# Shaping a minibinder against elongation factor Ts

The target was bacterial elongation factor Ts, the nucleotide exchange factor for EF-Tu.

Target sequence: MSITAAQVNELRKITGAGLMDCKKALTETNGDLEQAVDYLRKKGLAAASKKAGRAATEGAVGSYIHAGGKIGVLVEVNCETDFVARNDNFQAFVKDIAMHIAAASPQYVRREEVPAELLEREKEIYRAKARETGKPENIIEKIIEGQINKFYAEICLMEQNFVKDPDKTVQQFLNETISSIGENMSVRRFARFVLGEGLEKKESDFAAEVAAAAGL

Starting minibinder, 93 residues: MKELFREAFREERKGPDFDEFGYWYMYYVARKMGISPKDMIEILYEESETLHQFEGLLKFLKKLPTRSFSEEDKKAKEKYKKKAEKEVKRRSQ

Structure prediction before any mutation:
Amino acid sequence: MSITAAQVNELRKITGAGLMDCKKALTETNGDLEQAVDYLRKKGLAAASKKAGRAATEGAVGSYIHAGGKIGVLVEVNCETDFVARNDNFQAFVKDIAMHIAAASPQYVRREEVPAELLEREKEIYRAKARETGKPENIIEKIIEGQINKFYAEICLMEQNFVKDPDKTVQQFLNETISSIGENMSVRRFARFVLGEGLEKKESDFAAEVAAAAGL
Amino acid sequence: MKELFREAFREERKGPDFDEFGYWYMYYVARKMGISPKDMIEILYEESETLHQFEGLLKFLKKLPTRSFSEEDKKAKEKYKKKAEKEVKRRSQ
């Protein structure tokens, strides 16, 4: 019995089942598409209900290494089905997000994740600066609101301008991809490493100790 | 500022894994530095020396969105796209 790639792809479109399950279903039903669909449903592989139960694990972890290993990124992007996770458009999105994170250095995925303590500290700085202008309090509040929005746009991945198309935010790029693919998607989390970031140097202390020891 | 951008590109290009994304990274850097699209494109072209570099620049320029570009910036993109095409053709002989 010879099952064609076209038959398998059509069954995958209908059911959302994995490639091997689709091939087995077609083999068991002698290439009869309608019977293969019933076969998969009997085995509990119905697309929407099955995929909804797997939502927490579907998607991909993308990676990107830049500048010969000096910047590294991992990012988790979720989708509804394993079928979409293997889609070229989905994989291209994941890669573009990883590359964007490498360039734009976001600290959080979304504004709701910014610690309240950090936000209040930033607000206090902005308020102090705004009051030096001598403007009325209602104008100062408007200035602060604008500065907070700029702060979010700098540090929150989804609110940053996309590096490959700065006329859109990363959120708009995601929305376009969701529309094209036809499934809900989300960027869950990321990690960005820069070689040497966060390390402290004590060169002045060492230099001072050397000078003292030498009698300089 | 334009000289600092030029030096940044020279350093980025030396990286062992410089590729198409390197141009997108430099576009990001140009925006952060306040370098106009026109000046960025001109510098990227002026710093190109090899067939491979002109091919990479041409690929980047073909994909570069211009919806928000000034007319001067749009003209620069088309001008340097044509110049890069000419260099690719010349060096391929």

The starting binder laid its second helix across a site made of the target's strand residue Y64, helical residues M99, A103 and A104, and the loop from V163 to D167. The binder's first helix and the loop after it met another target loop, H66 to G68.

All structures and binding effects described here were computed, and none was measured. Each mutant was made from, and compared with, the best design so far, called the parent.

## The second helix and the loop leading into it

W24Q replaced a binder tryptophan that lay against the target's K164. The mutant ranked worse and was dropped. Q24 still touched K164, and the binder's R67 gained a salt bridge to target D38, but the hydrogen bond from binder D17 to target G68 disappeared. A broad ring probably covered the lysine's hydrocarbon stem better than a flexible amide could.

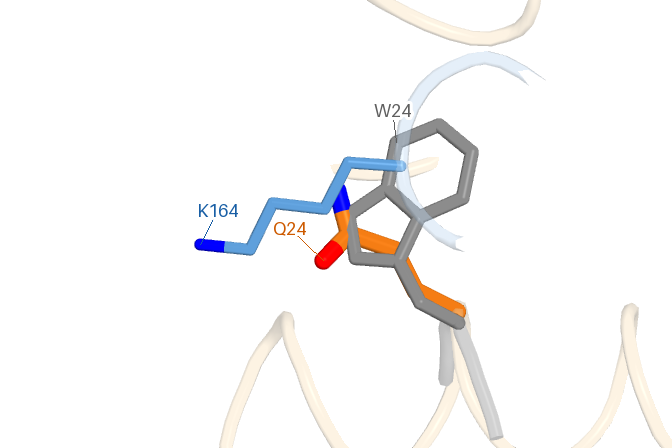
W24Q beside target K164, with the old binder laid onto the new pose, the old side chain in gray, the new one in orange and the target in blue. In every panel, a dashed line is a polar contact in that particular model; the description keeps to bonds found in a majority of the models.

Y25F and I35V came together. The binder's Y25 rested on target A103, while I35 sat in a loop with no steady target contact. Predicted affinity was higher, and this mutant became the parent. F25 touched the target's H66 as well as A103, and binder R31 gained a hydrogen bond to the backbone of target V163. Losing the hydroxyl may have suited a largely nonpolar patch, although neither mutation was tested alone.

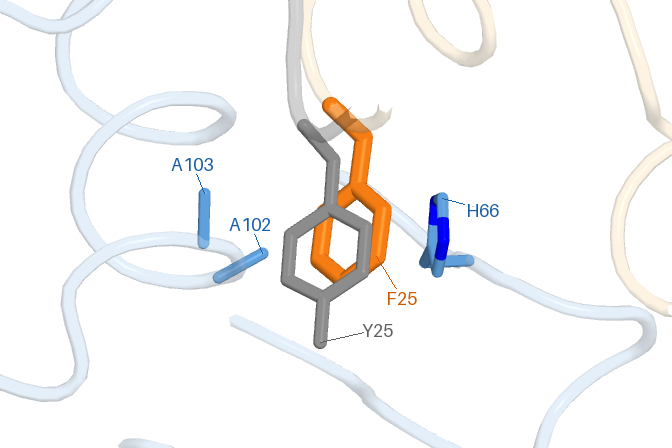
Y25F near target H66, A102 and A103, with the old binder laid onto the new pose.

V29I slightly enlarged a second-helix residue that had no steady contact with the target. The ranking hardly moved, so the parent stayed. I29 only grazed target L216, and binder D17 lost its hydrogen bond to G68. The added carbon apparently buried too little surface to matter.

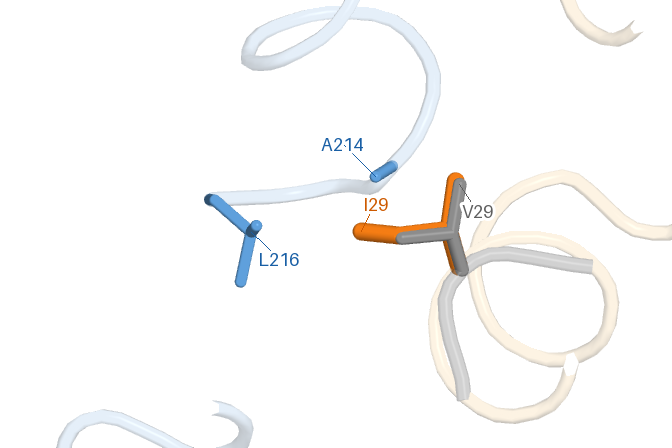
V29I with target A214 and L216.

D17L changed the binder loop aspartate that hydrogen-bonded to the backbone of target G68. The predicted effect was positive, and the mutation was carried forward. L17 nestled against the target's I65 and A67 and formed a backbone-to-backbone hydrogen bond with A67, which the binder's F18 now also touched. An uncharged side chain probably let the two loops draw close enough to pair their main chains.

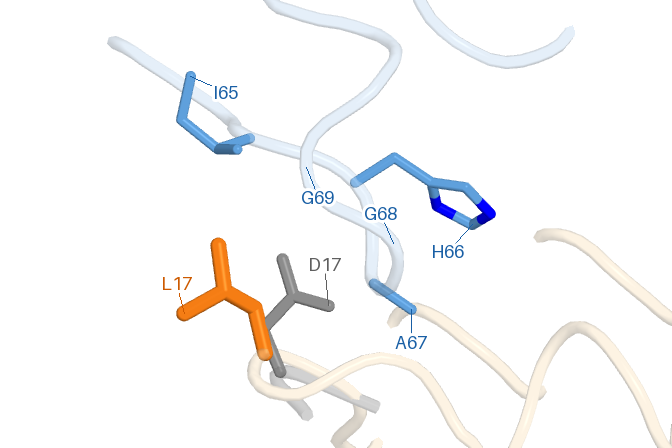
D17L alongside target residues I65 to G69.

R31E reversed a charge on the second helix, where the arginine lay against target P166 and hydrogen-bonded to the V163 backbone. This mutant ranked far worse and was discarded. E31 had no steady target contact, and the binder's W24 and R67 lost touch with target M99 and V37, respectively. Glutamate is shorter and cannot donate a hydrogen bond to a backbone carbonyl, and the target's nearby D165 and D167 may also have repelled it.

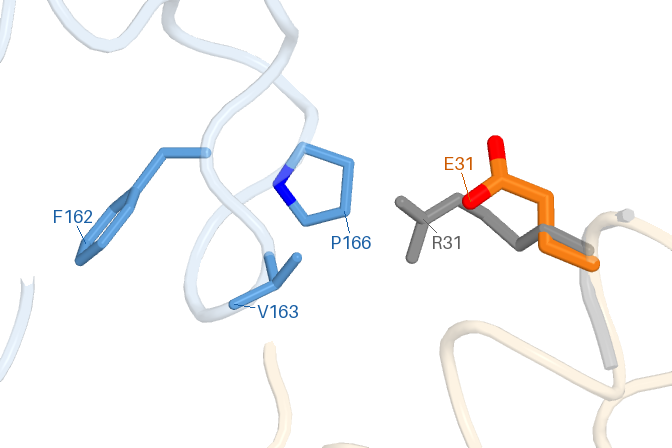
R31E with target F162, V163 and P166.

F25L exchanged the binder ring that touched target H66 and A103 for a branched aliphatic chain. Predicted affinity was far lower, and F25 stayed. L25 kept both neighbors and reached target L216, but elsewhere the binder's M1, L4 and L17 came away from the target's A213, E209 and I65. The flat ring may have set how the whole binder was seated, which hydrophobicity alone could not reproduce.

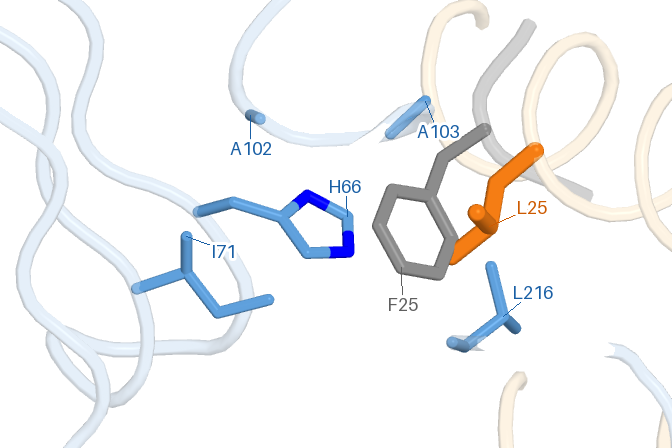
F25L among target H66, I71, A102, A103 and L216.

G22Y and Y28I altered the second helix together. G22 had only brushed target Y64 and H66, whereas Y28 lay across A103, A104 and V163. The pair ranked far worse and was not kept. The binder could not be placed reliably on the target, leaving no new contacts to interpret. Crowding at position 22, loss of the ring at 28, or both could have been responsible.

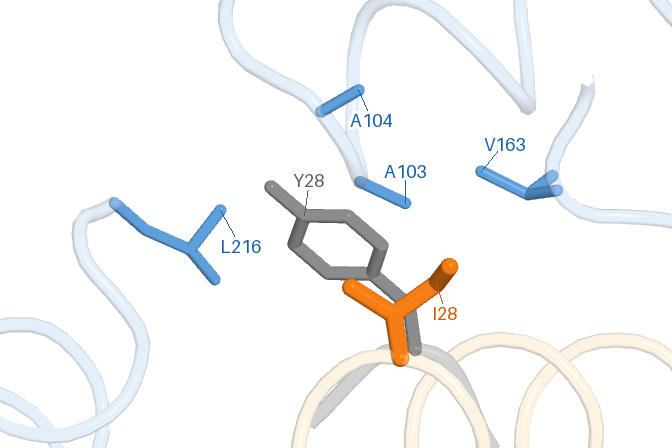
Y28I with target A103, A104, V163 and L216.

F25T put a small polar residue in place of the binder phenylalanine next to target H66 and A103. The predicted effect was strongly negative, leaving the parent unchanged. T25 touched target H66 and L216 but no longer A103, and the binder's M1, L4 and M33 lost contacts with the target's C-terminal helix. Taken with the leucine and tyrosine variants, this suggested that position 25 needed an aromatic ring.

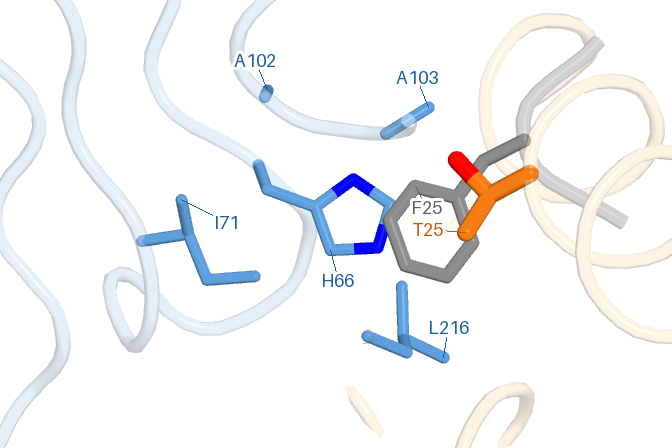
F25T among target H66, I71, A102, A103 and L216.

P16V replaced the binder loop proline that leaned on target G68. The mutant ranked far worse and was set aside. V16 touched target A67, but the neighboring L17 lost its hold on I65 and A67, including the backbone hydrogen bond. Proline restricts the main chain, and it probably held the loop in the shape that presented L17.

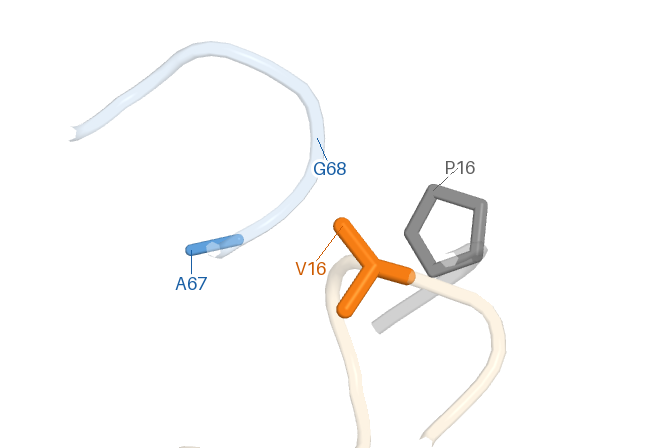
P16V beside target A67 and G68.

F21D placed an acid on the second helix, where phenylalanine had contacted the target's Y64, K95, M99 and K164. It ranked better and became the new parent. D21 still touched Y64 and M99 and formed a salt bridge with K164. With lysines flanking this spot, a complementary charge was apparently worth more than a large hydrophobic surface.

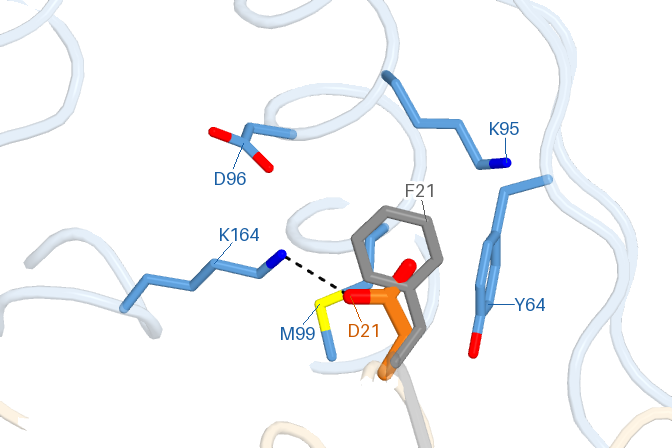
F21D with target Y64, K95, D96, M99 and K164.

## The side facing the target's C-terminal helix

L4M and K32L were combined. L4, in the binder's first helix, touched target E209, and K32, in the second, just reached A214. Predicted affinity was about the same, and neither mutation was retained. M4 and L32 made no steady target contact, which suggested that the original contacts had contributed little.

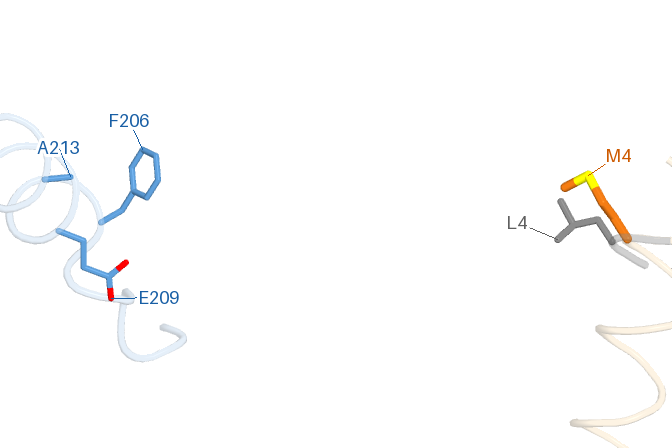
L4M near target F206, E209 and A213.

E7K reversed the charge of a first-helix residue that rested against target F206. The predicted effect was neutral, so the parent stayed. K7 had no steady partner on the target. The contact between glutamate and the ring was probably incidental.

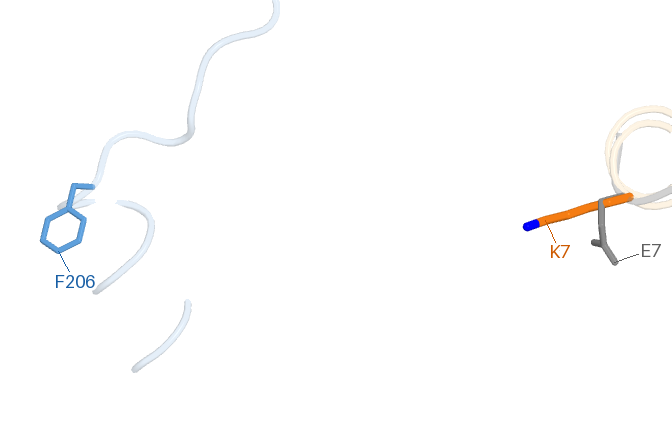
E7K beside target F206.

## Around the target's H66 loop

E12P and V29W changed both helices. The binder's E12 touched and hydrogen-bonded to target H66, while V29 had no steady contact. Predicted affinity was much lower, and the pair was dropped. P12 lay against target H66 and A67, and W29 reached A207 and V210. However, binder L17 lost its contact and backbone bond with A67, and binder Y27 left P166. Proline may have distorted the first helix, or the bulky tryptophan may have shifted the binder.

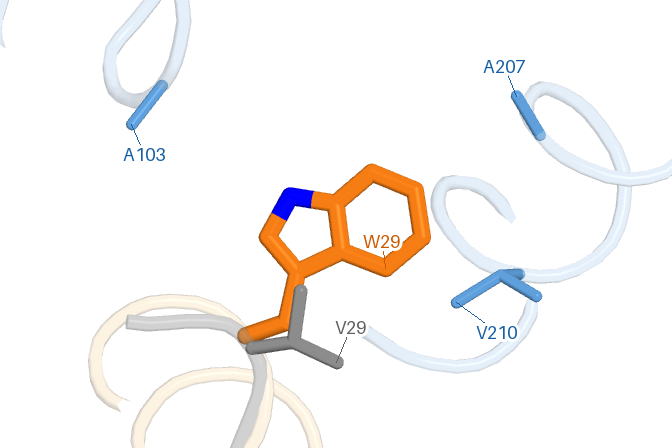
V29W with target A103, A207 and V210.

L17H replaced the binder leucine that touched target I65 and A67 and paired with the A67 backbone. The mutant ranked level with the parent, which kept L17. Histidine preserved all of these interactions, so the main-chain pairing seemed to matter more than the exact side chain.

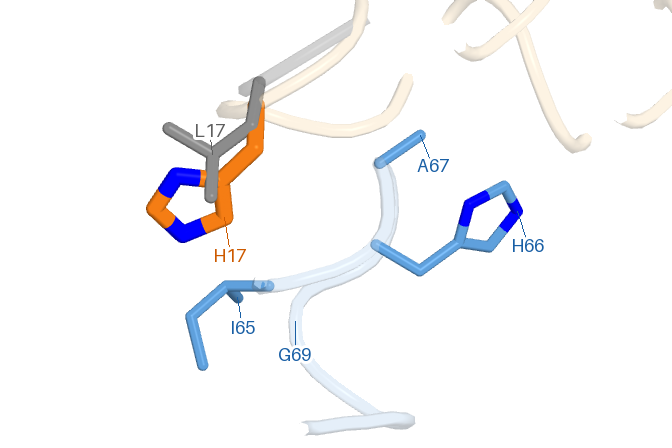
L17H alongside target I65, H66, A67 and G69.

P16F and D21Q came as a pair. Binder P16 had rested on target G68, and D21 had touched Y64 and M99 while forming the salt bridge to K164. The predicted effect was large and negative, and both were discarded. F16 still met G68, and Q21 kept its neighbors, with a hydrogen bond to K164 replacing the salt bridge. Lost loop rigidity and lost charge pairing were both plausible causes, and this mutant could not separate them.

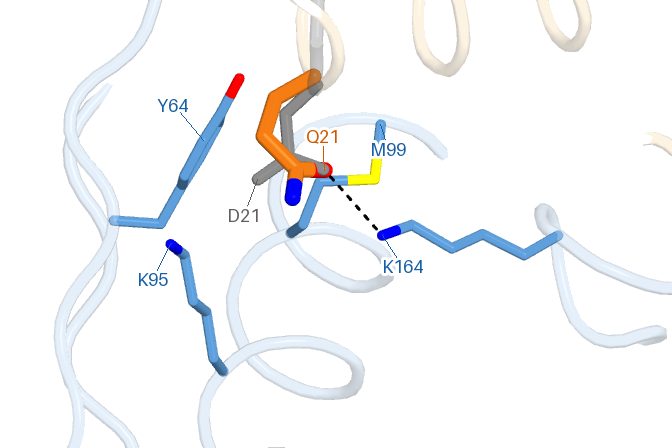
D21Q with target Y64, K95, M99 and K164.

G15I added a branched side chain to a binder loop glycine that only skimmed target A67 and G68. The mutant ranked worse, so glycine remained. I15 settled against A67, but binder L17 lost its contacts with I65 and A67 and its backbone hydrogen bond. Glycine likely allowed a turn that isoleucine could not easily adopt.

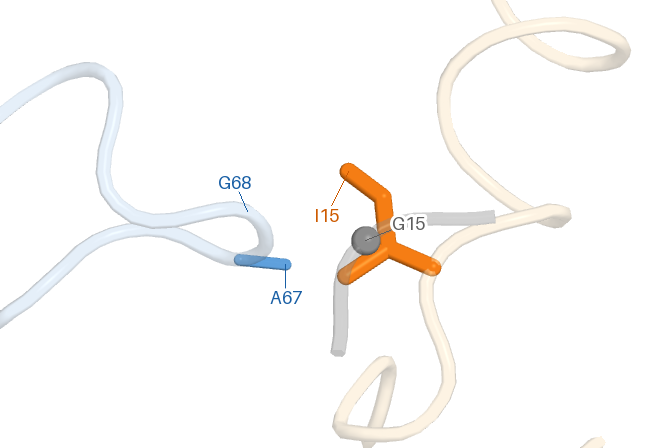
G15I beside target A67 and G68.

E12L and L17Y replaced the binder glutamate that hydrogen-bonded to target H66 and the leucine that lay on I65 and A67. Predicted affinity was essentially unchanged, and the parent was retained. L12 touched the target's H66, A67 and L216, while Y17 kept the leucine's interactions and also reached G69. New nonpolar contact may have offset the lost hydrogen bond, or that bond may have mattered little.

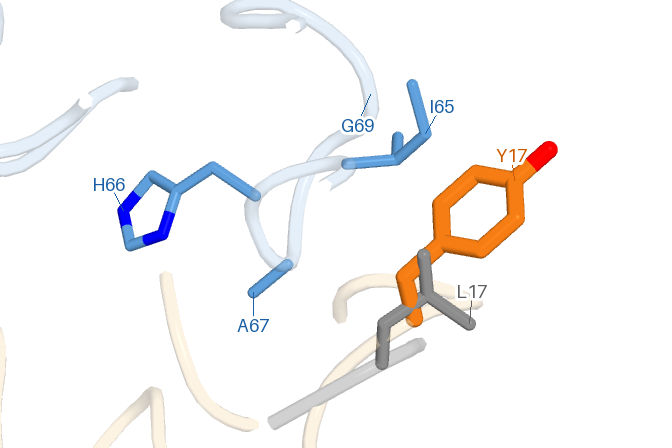
L17Y alongside target I65, H66, A67 and G69.

## The whole interface

The best design carried D17L, F21D, Y25F and I35V. It ranked far better than the starting binder, and its interface was predicted with confidence.

Final sequence: MKELFREAFREERKGPLFDEDGYWFMYYVARKMGVSPKDMIEILYEESETLHQFEGLLKFLKKLPTRSFSEEDKKAKEKYKKKAEKEVKRRSQ

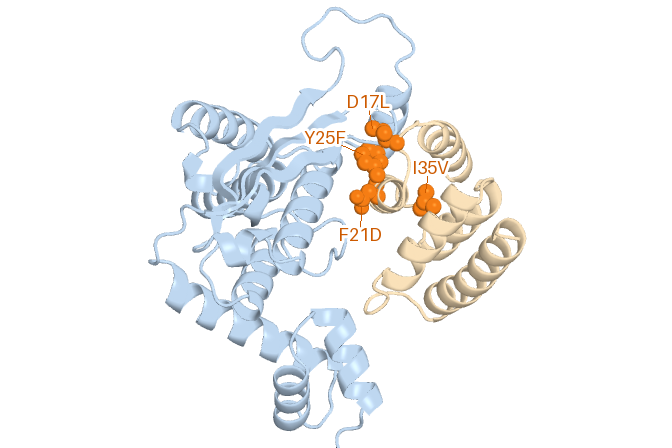
The whole final complex, with the target in pale blue, the binder in pale orange and the side chains that differ from the start as orange spheres.

The predictions favored a binder loop that paired its backbone with the target's A67. Leucine and histidine both served at binder position 17, as did tyrosine alongside E12L. G15 and P16 appeared to shape that loop, and every mutant that broke the pairing ranked worse, even when it gained other contacts.

On the binder's second helix, the predictions favored aspartate at 21 and tryptophan at 24 against target K164, phenylalanine at 25 against H66 and A103, and arginine at 31 beside P166. They also supported keeping G22 and Y28, though these were only changed together. Binder positions 4, 7 and 32 tolerated the substitutions tried, without a predicted gain.

The changes to avoid, by these predictions, were removing the ring at 24 or 25, placing an acid at 31, and replacing the loop's glycine or proline. Proline at 12 combined with tryptophan at 29 was disfavored as well.